# Binding an acidic surface on ThiS

Carboxylates are costly to bury: a binder that strips away their water must supply hydrogen bonds or countercharges in return. This site on the bacterial thiamine biosynthesis protein ThiS poses that problem across a helix, a strand and adjoining loops, where acidic side chains mingle with hydrophobic ones.

Target sequence: MITVDDKKIEWFDGMSVADMLEDMEHTEFCAAVRLNSRIVSSPNFSATRIPDHSIIQTLPLIAGG

Starting antibody Fv: VH: EVQLVESGGGLVQPGGSLRLSCAASGFTSSNIRMHWVRQAPGKGLEWVAYINARWGSISYADSVKGRFTISADTSKNTAYLQMNSLRAEDTAVYYCARLIYEDDGGYISYRSRPFAYWGQGTLVTVSS VL: DIQMTQSPSSLSASVGDRVTITCRASQSIYNYVAWYQQKPGKAPKLLIYSASKLQSGVPSRFSGSRSGTDFTLTISSLQPEDFATYYCQQQGRRSSTFGQGTKVEIK

The predicted pose of the binder on its target:
Amino acid sequence: MITVDDKKIEWFDGMSVADMLEDMEHTEFCAAVRLNSRIVSSPNFSATRIPDHSIIQTLPLIAGG
Amino acid sequence: EVQLVESGGGLVQPGGSLRLSCAASGFTSSNIRMHWVRQAPGKGLEWVAYINARWGSISYADSVKGRFTISADTSKNTAYLQMNSLRAEDTAVYYCARLIYEDDGGYISYRSRPFAYWGQGTLVTVSS
Amino acid sequence: DIQMTQSPSSLSASVGDRVTITCRASQSIYNYVAWYQQKPGKAPKLLIYSASKLQSGVPSRFSGSRSGTDFTLTISSLQPEDFATYYCQQQGRRSSTFGQGTKVEIK
């Protein structure tokens, strides 16, 4: 299990940040996450693997505009 | 009120094509995460395809790979199933179905996500 | 690939009977099983999820249980509105597998 915004989510070997966001509701506008102590922005979601037992925070970005 | 409405079914000859639509309304998410499930006359339920439009994830049952294409238009809150090279065994009522978020004591598992929302179905008949 | 083998394919019962339908998974799937009711000409309706949890609005005479890879739907006292076809379902991350169905008919 991993923890995302204080919710437990099922983990699997090879899980990426993109996989994690796919399994969640209401992540349509998520542009970055904090993975443990590291910031991962949306261009790197698919390439970034999540270790089991990680703690993640979704970071809403305010759109420039 | 949450609603799913299929359309586009009809009679078509073998080798023909049809495009089904699944229009959604009343959901709180702007994403489209949708399954197609079919049921041949007098037969059981068969899963066909899946899309998650935001993340670009798509899956097909082996029986339809290479012939069916699932897609979505999030601006219309609508998923589509393009069915090509149709065969007699594709004759069925086609349902769209949607998972719900399930907060089971603070756990989210994709494997415990039931199909809580179904459309009425649209009939596809493939006959000479 | 996970197979869901459902039995029986049909049964006849009277109002008030206890009805039991089983579904066996081809491998361990923990409690990731749902049960659906379907009446002729209608879409399936969710009854049970996570093997044993009752969906909102479903009467308490319906219950589900798990023993290893064996899953059971029970109707404790069959009512006239319960004559229908029932399906078990395993939900994968991006796919799903249904049992073959059980038609429950009035005796």
């Amino acid at each position: 299990m991993i923890t995302v915004d204080d919710k437990k989510i099922e983990w699997f070997d090879g899980m990426s940040v993109a996989d994690m966001l796919e399994d969640m509701e209401h992540t349509e506008f998520c542009a970055a996450v904090r993975l443990n102590s590291r910031i991962v922005s949306s261009p790197n979601f698919s390439a970034t693997r999540i270790p089991d037992h990680s703690i993640i925070q979704t970071l809403p970005l305010i759109a420039g505009g | 009120e949450v609603q799913l409405v299929e359309s586009g079914g009809g009679l078509v000859q073998p080798g023909g094509s049809l495009r089904l639509s699944c229009a959604a309304s009343g959901f709180t998410s702007s994403n489209i995460r949708m399954h197609w499930v079919r049921q041949a006359p007098g037969k059981g339920l068969e899963w066909v395809a899946y899309i998650n439009a935001r993340w670009g994830s798509i899956s097909y049952a082996d029986s339809v790979k290479g012939r069916f294409t699932i897609s979505a238009d999030t601006s219309k809150n609508t998923a589509y199933l393009q069915m090509n090279s149709l065969r007699a065994e594709d004759t069925a009522v086609y349902y769209c179905a949607r998972l719900i978020y399930e907060d089971d004591g603070g756990y989210i598992s994709y494997r415990s996500r039931p199909f809580a929302y179904w459309g009425q179905g649209t009939l596809v008949t493939v006959s000479s | 690939d996970i197979q869901m083998t459902q039995s029986p394919s049909s049964l006849s019962a009277s109002v008030g009977d206890r009805v039991t339908i089983t579904c066996r998974a081809s491998q361990s799937i923990y409690n990731y099983v749902a049960w659906y009711q379907q009446k002729p000409g209608k879409a399936p309706k969710l009854l049970i999820y996570s093997a044993s949890k009752l969906q909102s609005g479903v009467p308490s005479r319906f219950s589900g249980s798990r023993s290893g890879t064996d899953f059971t739907l029970t109707i404790s006292s069959l009512q006239p509105e319960d004559f229908a076809t029932y399906y078990c379902q395993q939900q994968g991350r991006r796919s799903s597998t249904f049992g073959q169905g059980t038609k429950v008919e009035i005796k």

Numbering runs sequentially along each chain. All structures and changes in binding described here come from computation, not experiment. Each mutant is built on, and compared with, the best design so far, called the reference.

## The acidic helix and the neighbouring strand

The first mutant combines heavy-chain Ile100→Lys and Ser112→Asn with light-chain Arg94→Tyr. The isoleucine grazes target Glu25, the serine has no lasting contact, and the arginine forms salt bridges with target Asp19 and Glu22. Predicted binding is stronger, and all three substitutions enter the reference. The tyrosine hydrogen-bonds to target Asp19, while neither new heavy-chain residue holds a contact. Added packing by heavy-chain Tyr107 and Ile108 may help offset the lost salt bridges.

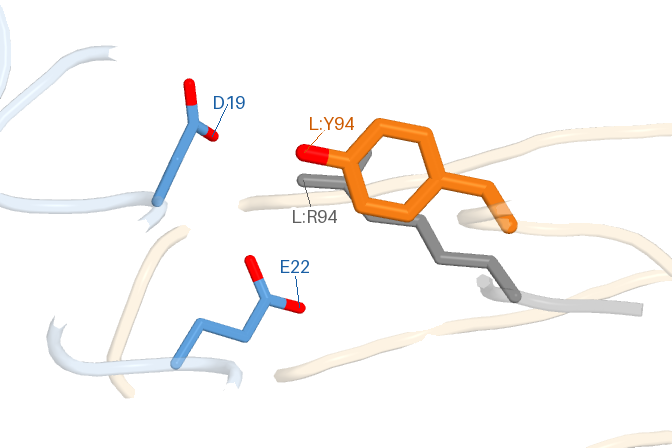
Light-chain Arg94→Tyr beside target Asp19 and Glu22, with the old side chain gray, the new one orange and target residues blue. Dashes in these pictures mark polar contacts in a single prediction; the text counts only contacts that most of the models share.

Next, heavy-chain Ser29→Asn joins light-chain Arg93→Tyr and Tyr94→Pro. The serine hydrogen-bonds to target Glu28, the arginine lies against Phe12 and pairs with Asp23, and the old tyrosine bonds to Asp19. This mutant ranks far lower, and the model cannot place it reliably. Losing a countercharge, or constraining the loop with proline, could be responsible.

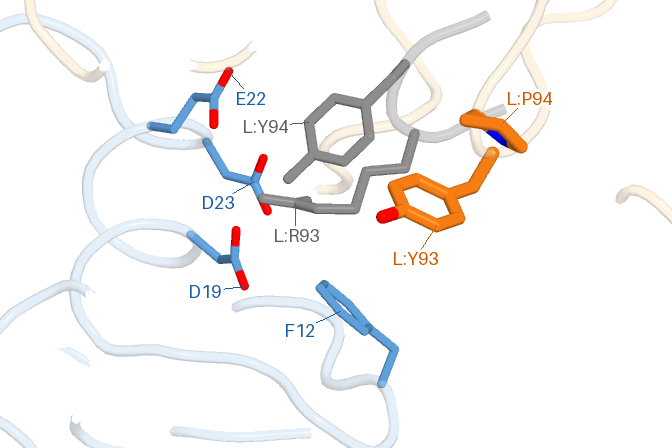
Light-chain Arg93→Tyr and Tyr94→Pro, overlaid on the reference pose near target Phe12, Asp19 and Asp23.

Heavy-chain Tyr101→Asn, Tyr107→Met and Ile108→Gly alter CDR-H3. The first tyrosine covers target Met24 and Glu25, and the second Met1, Lys8 and Glu10. The isoleucine contacts target Lys7, Ile9 and Asp23 while pairing its backbone with Lys8 and Glu10. Binding is far less likely, by the model, and no dependable pose emerges. Reduced packing and glycine's flexibility plausibly loosen the strand pairing.

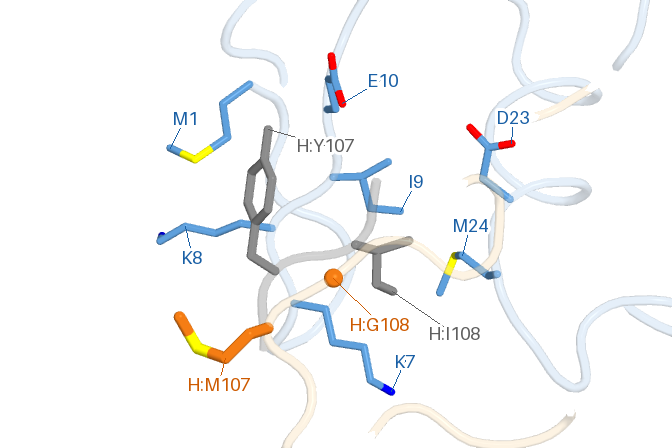
Heavy-chain Ile108→Gly and Tyr107→Met, overlaid on the reference pose along target Lys7 to Glu10.

## Around target Glu22 and Glu28

Heavy-chain Tyr50→Leu, Tyr101→Arg and Arg111→Lys replace, respectively, a hydrogen-bond partner of target Glu22, the ring over Met24 and Glu25, and a salt-bridge partner of Glu10. Predicted binding is much weaker, with the geometry unresolved. Extra positive charge apparently cannot make up for the lost rings and hydroxyls.

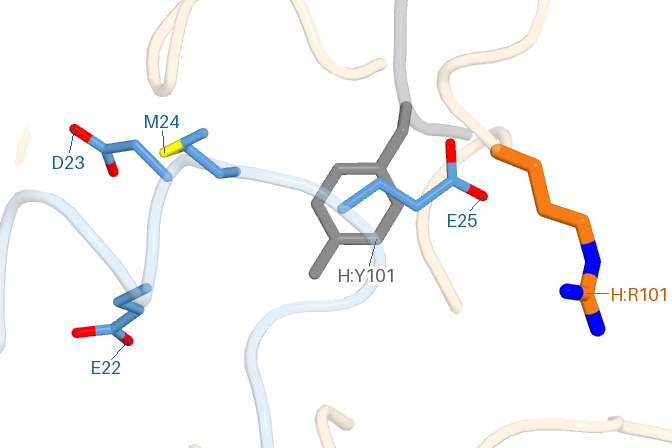
Heavy-chain Tyr101→Arg, overlaid on the reference pose beside target Glu22 to Glu25.

Another mutant carries heavy-chain Asn52→Asp and Trp55→Phe with light-chain Tyr94→Phe. The asparagine bonds to target Glu22, the tryptophan rests on Leu21, Glu22, Thr27 and Phe45, and the tyrosine bonds to Asp19. The combination is expected to reduce affinity sharply. Its contacts are uncertain, but aspartate probably repels target Glu22, and phenylalanine offers less surface than tryptophan.

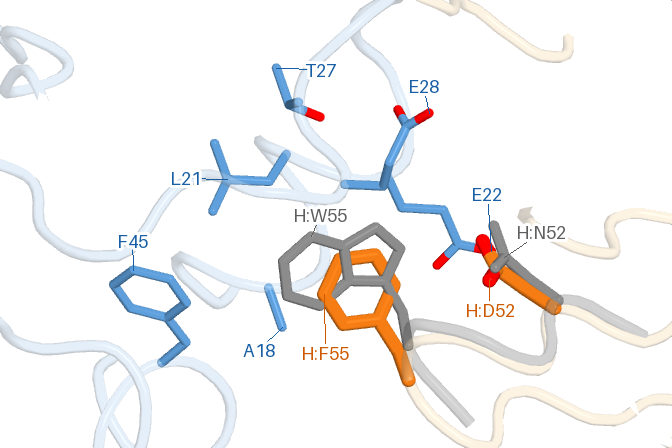
Heavy-chain Trp55→Phe and Asn52→Asp, overlaid on the reference pose near target Leu21, Glu22 and Phe45.

Now consider heavy-chain Arg54→Lys and Leu99→Ile with light-chain Gln91→Arg. Of the old residues, only the arginine engages the target, lying against Glu28 and bonding to its backbone. The mutant is predicted to bind better and becomes the reference. Lysine keeps those interactions, the other new residues make no steady contact, and light-chain Tyr94 loses its hydrogen bond. The contacts do not explain the gain.

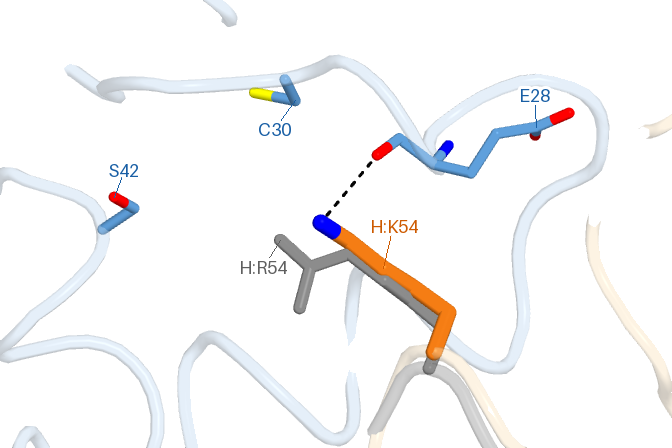
Heavy-chain Arg54→Lys with target Glu28, Cys30 and Ser42.

Heavy-chain Ser30→His and Arg113→Gln accompany light-chain Arg93→His. The serine brushes target Glu28 and Phe29, and the heavy-chain arginine bonds to the target Asp23 backbone. The light-chain arginine covers target Phe12 and bridges to Asp19 and Asp23. This design ranks far lower and lacks a reliable pose. Glutamine and mostly neutral histidine probably leave the helix's acids poorly compensated.

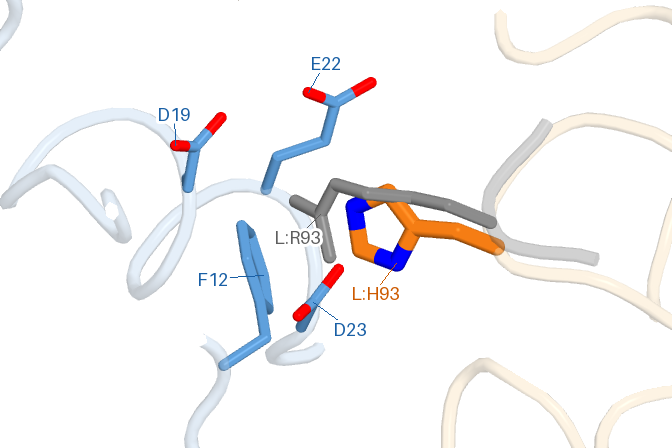
Light-chain Arg93→His, overlaid on the reference pose near target Phe12, Asp19 and Asp23.

With heavy-chain Asn31→Asp, Trp55→Tyr and Tyr101→Glu, the contacts at stake are a glancing touch on target Glu28, packing against Ala18, Leu21, Glu22 and Phe45, and packing against Met24 and Glu25. The mutant is predicted to bind much worse. No trustworthy structure results, though repulsion between the added carboxylates and the acidic target is a reasonable inference.

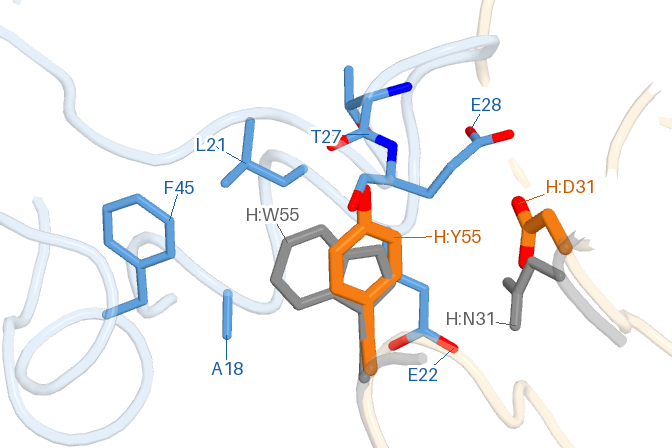
Heavy-chain Trp55→Tyr and Asn31→Asp, overlaid on the reference pose near target Leu21, Glu28 and Phe45.

## Between target Glu10 and the helix

Heavy-chain Ser57→Phe, Tyr101→Phe and Ser109→Tyr come next. The serines hydrogen-bond to target Glu22 and Glu10, respectively, and the tyrosine covers Met24 and Glu25. Predicted binding is weaker. Heavy-chain Phe57 lies against target Ala18, Asp19 and Glu22, heavy-chain Phe101 preserves the old packing, and heavy-chain Tyr109 meets target Met1 and Glu10. Covering carboxylates seems a poor exchange for hydrogen-bonding to them.

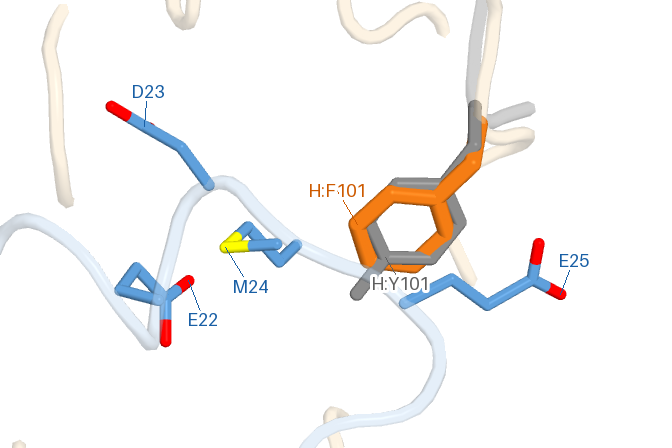
Heavy-chain Tyr101→Phe beside target Glu22 to Glu25.

Heavy-chain Ser57→Tyr, Tyr101→Arg and Arg113→Ile change the partners of target Glu22, of Met24 and Glu25, and of the Asp23 backbone. By the model, this mutant is far less likely to bind, and its placement is uncertain. Isoleucine's side chain cannot donate a hydrogen bond, and tyrosine may be too long to replace the serine.

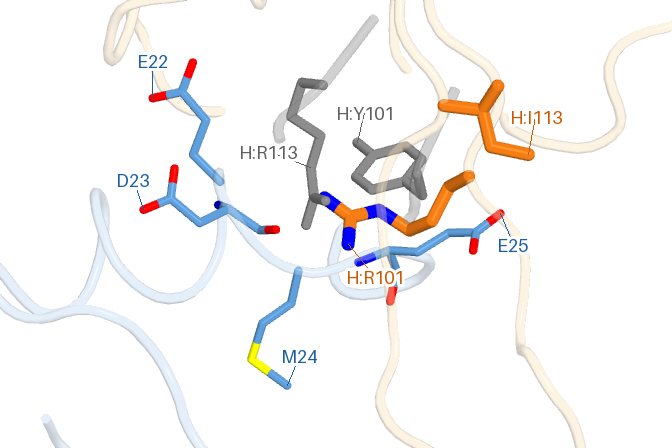
Heavy-chain Tyr101→Arg and Arg113→Ile, overlaid on the reference pose beside target Glu22 to Glu25.

Heavy-chain Ser57→Lys and Ser109→Trp, with light-chain Arg93→Glu, replace the serines bonded to target Glu22 and Glu10 and the arginine paired with Asp19 and Asp23. A large drop in affinity is expected, with no dependable new contacts. The charge reversal beside the target's aspartates is a likely contributor, as is tryptophan's bulk.

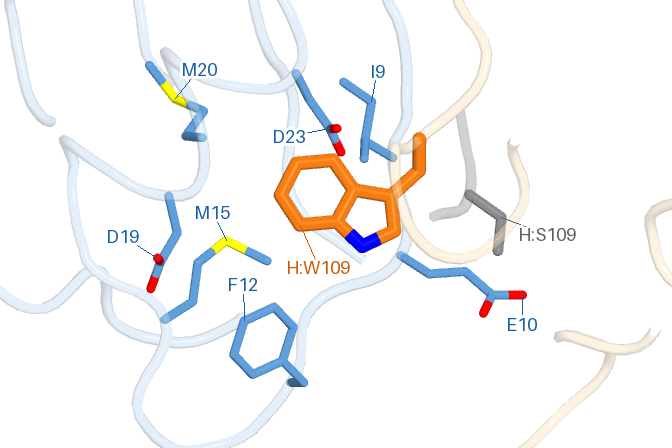
Heavy-chain Ser109→Trp near target Ile9, Glu10 and Phe12.

Heavy-chain Trp55→Met and Ile108→Thr, with light-chain Arg93→Met, alter contacts with the target's Leu21 and Phe45 patch, its strand and its helix aspartates, respectively. The mutant ranks far lower. In a shifted pose, the heavy-chain methionine only skims the helix, and the threonine leaves the strand to graze target Glu25. The light-chain methionine retains packing without salt bridges. Weakening several anchors together probably lets the binder slide.

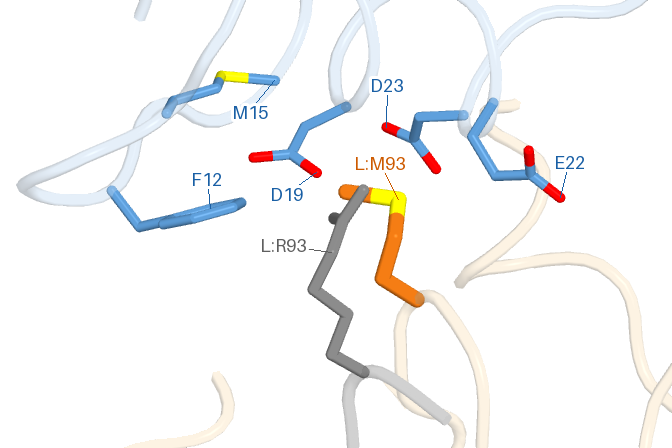
Light-chain Arg93→Met among target Phe12, Asp19, Glu22 and Asp23.

Heavy-chain Tyr50→Met and Asn52→Ser change hydrogen-bond partners of target Glu22, while heavy-chain Gly106→Leu changes a residue whose backbone pairs with target Lys8. Predicted binding is far weaker, and the model settles on no clear arrangement. The glutamate may lose donors, and leucine may disfavor a backbone shape that glycine allows.

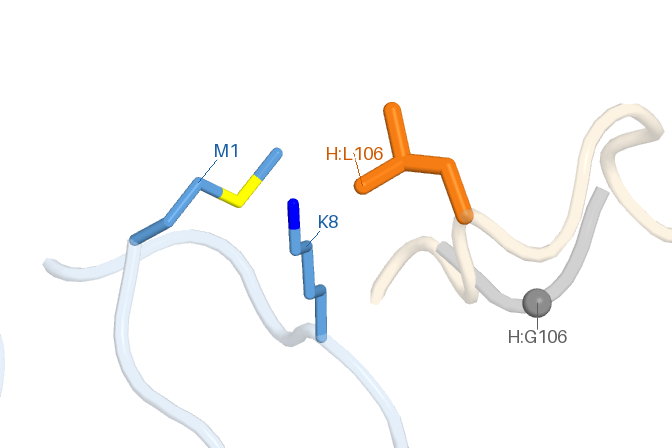
Heavy-chain Gly106→Leu near target Met1 and Lys8.

## The helix backbone and the adjoining loop

Heavy-chain Arg33→Phe comes with light-chain Val33→Leu and Gln55→His. The arginine bonds to the backbone of target Glu22, and neither light-chain residue has a persistent contact. These substitutions are expected to enhance affinity, and all pass into the reference. None of the new residues steadily touches the target, so the contacts leave the gain unexplained. Better support of the binding loops is one possibility.

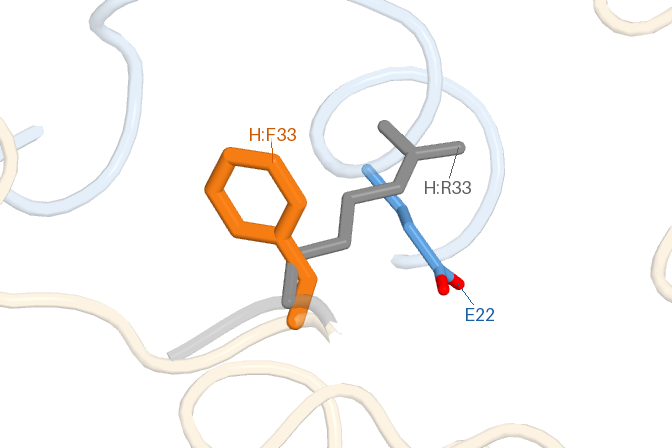
Heavy-chain Arg33→Phe near target Glu22.

Heavy-chain Lys54→Arg, Ile108→Asp and Arg111→Asn involve the contact with target Glu28, the strand pairing, and the salt bridge to Glu10. The mutant is predicted to bind far worse. It adopts a different pose, in which the new arginine meets target Ile9, Glu10 and Asp23, the aspartate rests on target Phe29, and the asparagine has no stable partner. Since earlier references accommodate heavy-chain Arg54, the CDR-H3 substitutions are the likelier cause.

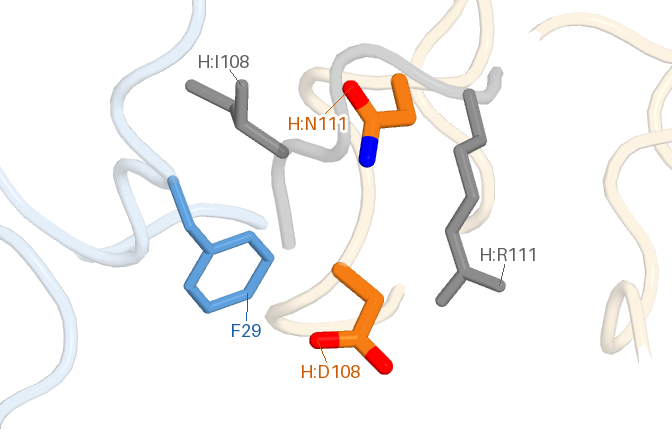
Heavy-chain Ile108→Asp and Arg111→Asn with target Phe29, the old binder superimposed on the new pose.

In heavy-chain Met34→Ile, Lys54→Leu and Tyr101→Gln, the methionine has no steady contact, the lysine bonds to the target Glu28 backbone, and the tyrosine covers target Met24 and Glu25 while bonding to the Glu22 backbone. This mutant ranks much lower. The isoleucine likewise makes no lasting contact, leucine merely brushes target His26 to Glu28, and glutamine grazes Glu25. The lost bonds and packing presumably outweigh gains elsewhere, including a salt bridge from heavy-chain Arg113 to target Glu25.

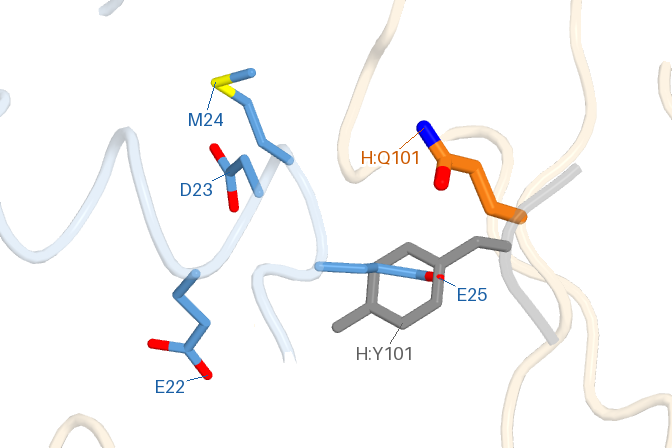
Heavy-chain Tyr101→Gln beside target Glu22 to Glu25.

## The whole interface

The best design carries heavy-chain Arg33→Phe, Arg54→Lys, Leu99→Ile, Ile100→Lys and Ser112→Asn, with light-chain Val33→Leu, Gln55→His, Gln91→Arg and Arg94→Tyr. It ranks far higher than the start, and its interface is predicted with moderate confidence.

Final sequence: VH: EVQLVESGGGLVQPGGSLRLSCAASGFTSSNIFMHWVRQAPGKGLEWVAYINAKWGSISYADSVKGRFTISADTSKNTAYLQMNSLRAEDTAVYYCARIKYEDDGGYISYRNRPFAYWGQGTLVTVSS VL: DIQMTQSPSSLSASVGDRVTITCRASQSIYNYLAWYQQKPGKAPKLLIYSASKLHSGVPSRFSGSRSGTDFTLTISSLQPEDFATYYCQQRGRYSSTFGQGTKVEIK

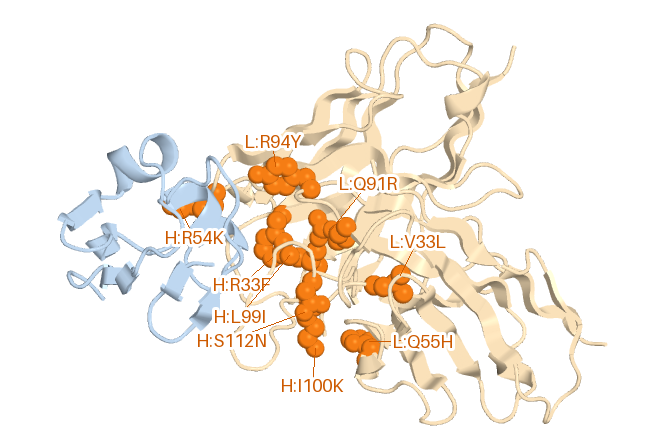
The final complex, with the target pale blue, the binder pale orange and side chains that differ from the start as orange spheres.

Because substitutions always come in groups, lessons about single positions are inferences. The predictions favor well-placed donors for the target's acids: heavy-chain Tyr50, Asn52 and Ser57 around target Glu22, heavy-chain Ser109 and Arg111 at target Glu10, and light-chain Arg93 across the acidic helix. They also favor long basic side chains at heavy-chain positions 54 and 113, reaching the target backbone.

For packing, they favor heavy-chain Trp55 against target Leu21 and Phe45, heavy-chain Tyr101 over target Met24 and Glu25, and heavy-chain Gly106, Tyr107 and Ile108 along the strand. They disfavor new carboxylates at the interface, smaller side chains at the packing anchors, and bulky replacements for the serines that bond to target Glu10 and Glu22. Added positive charge is no guarantee: the higher-ranking designs keep this core and vary the residues around it.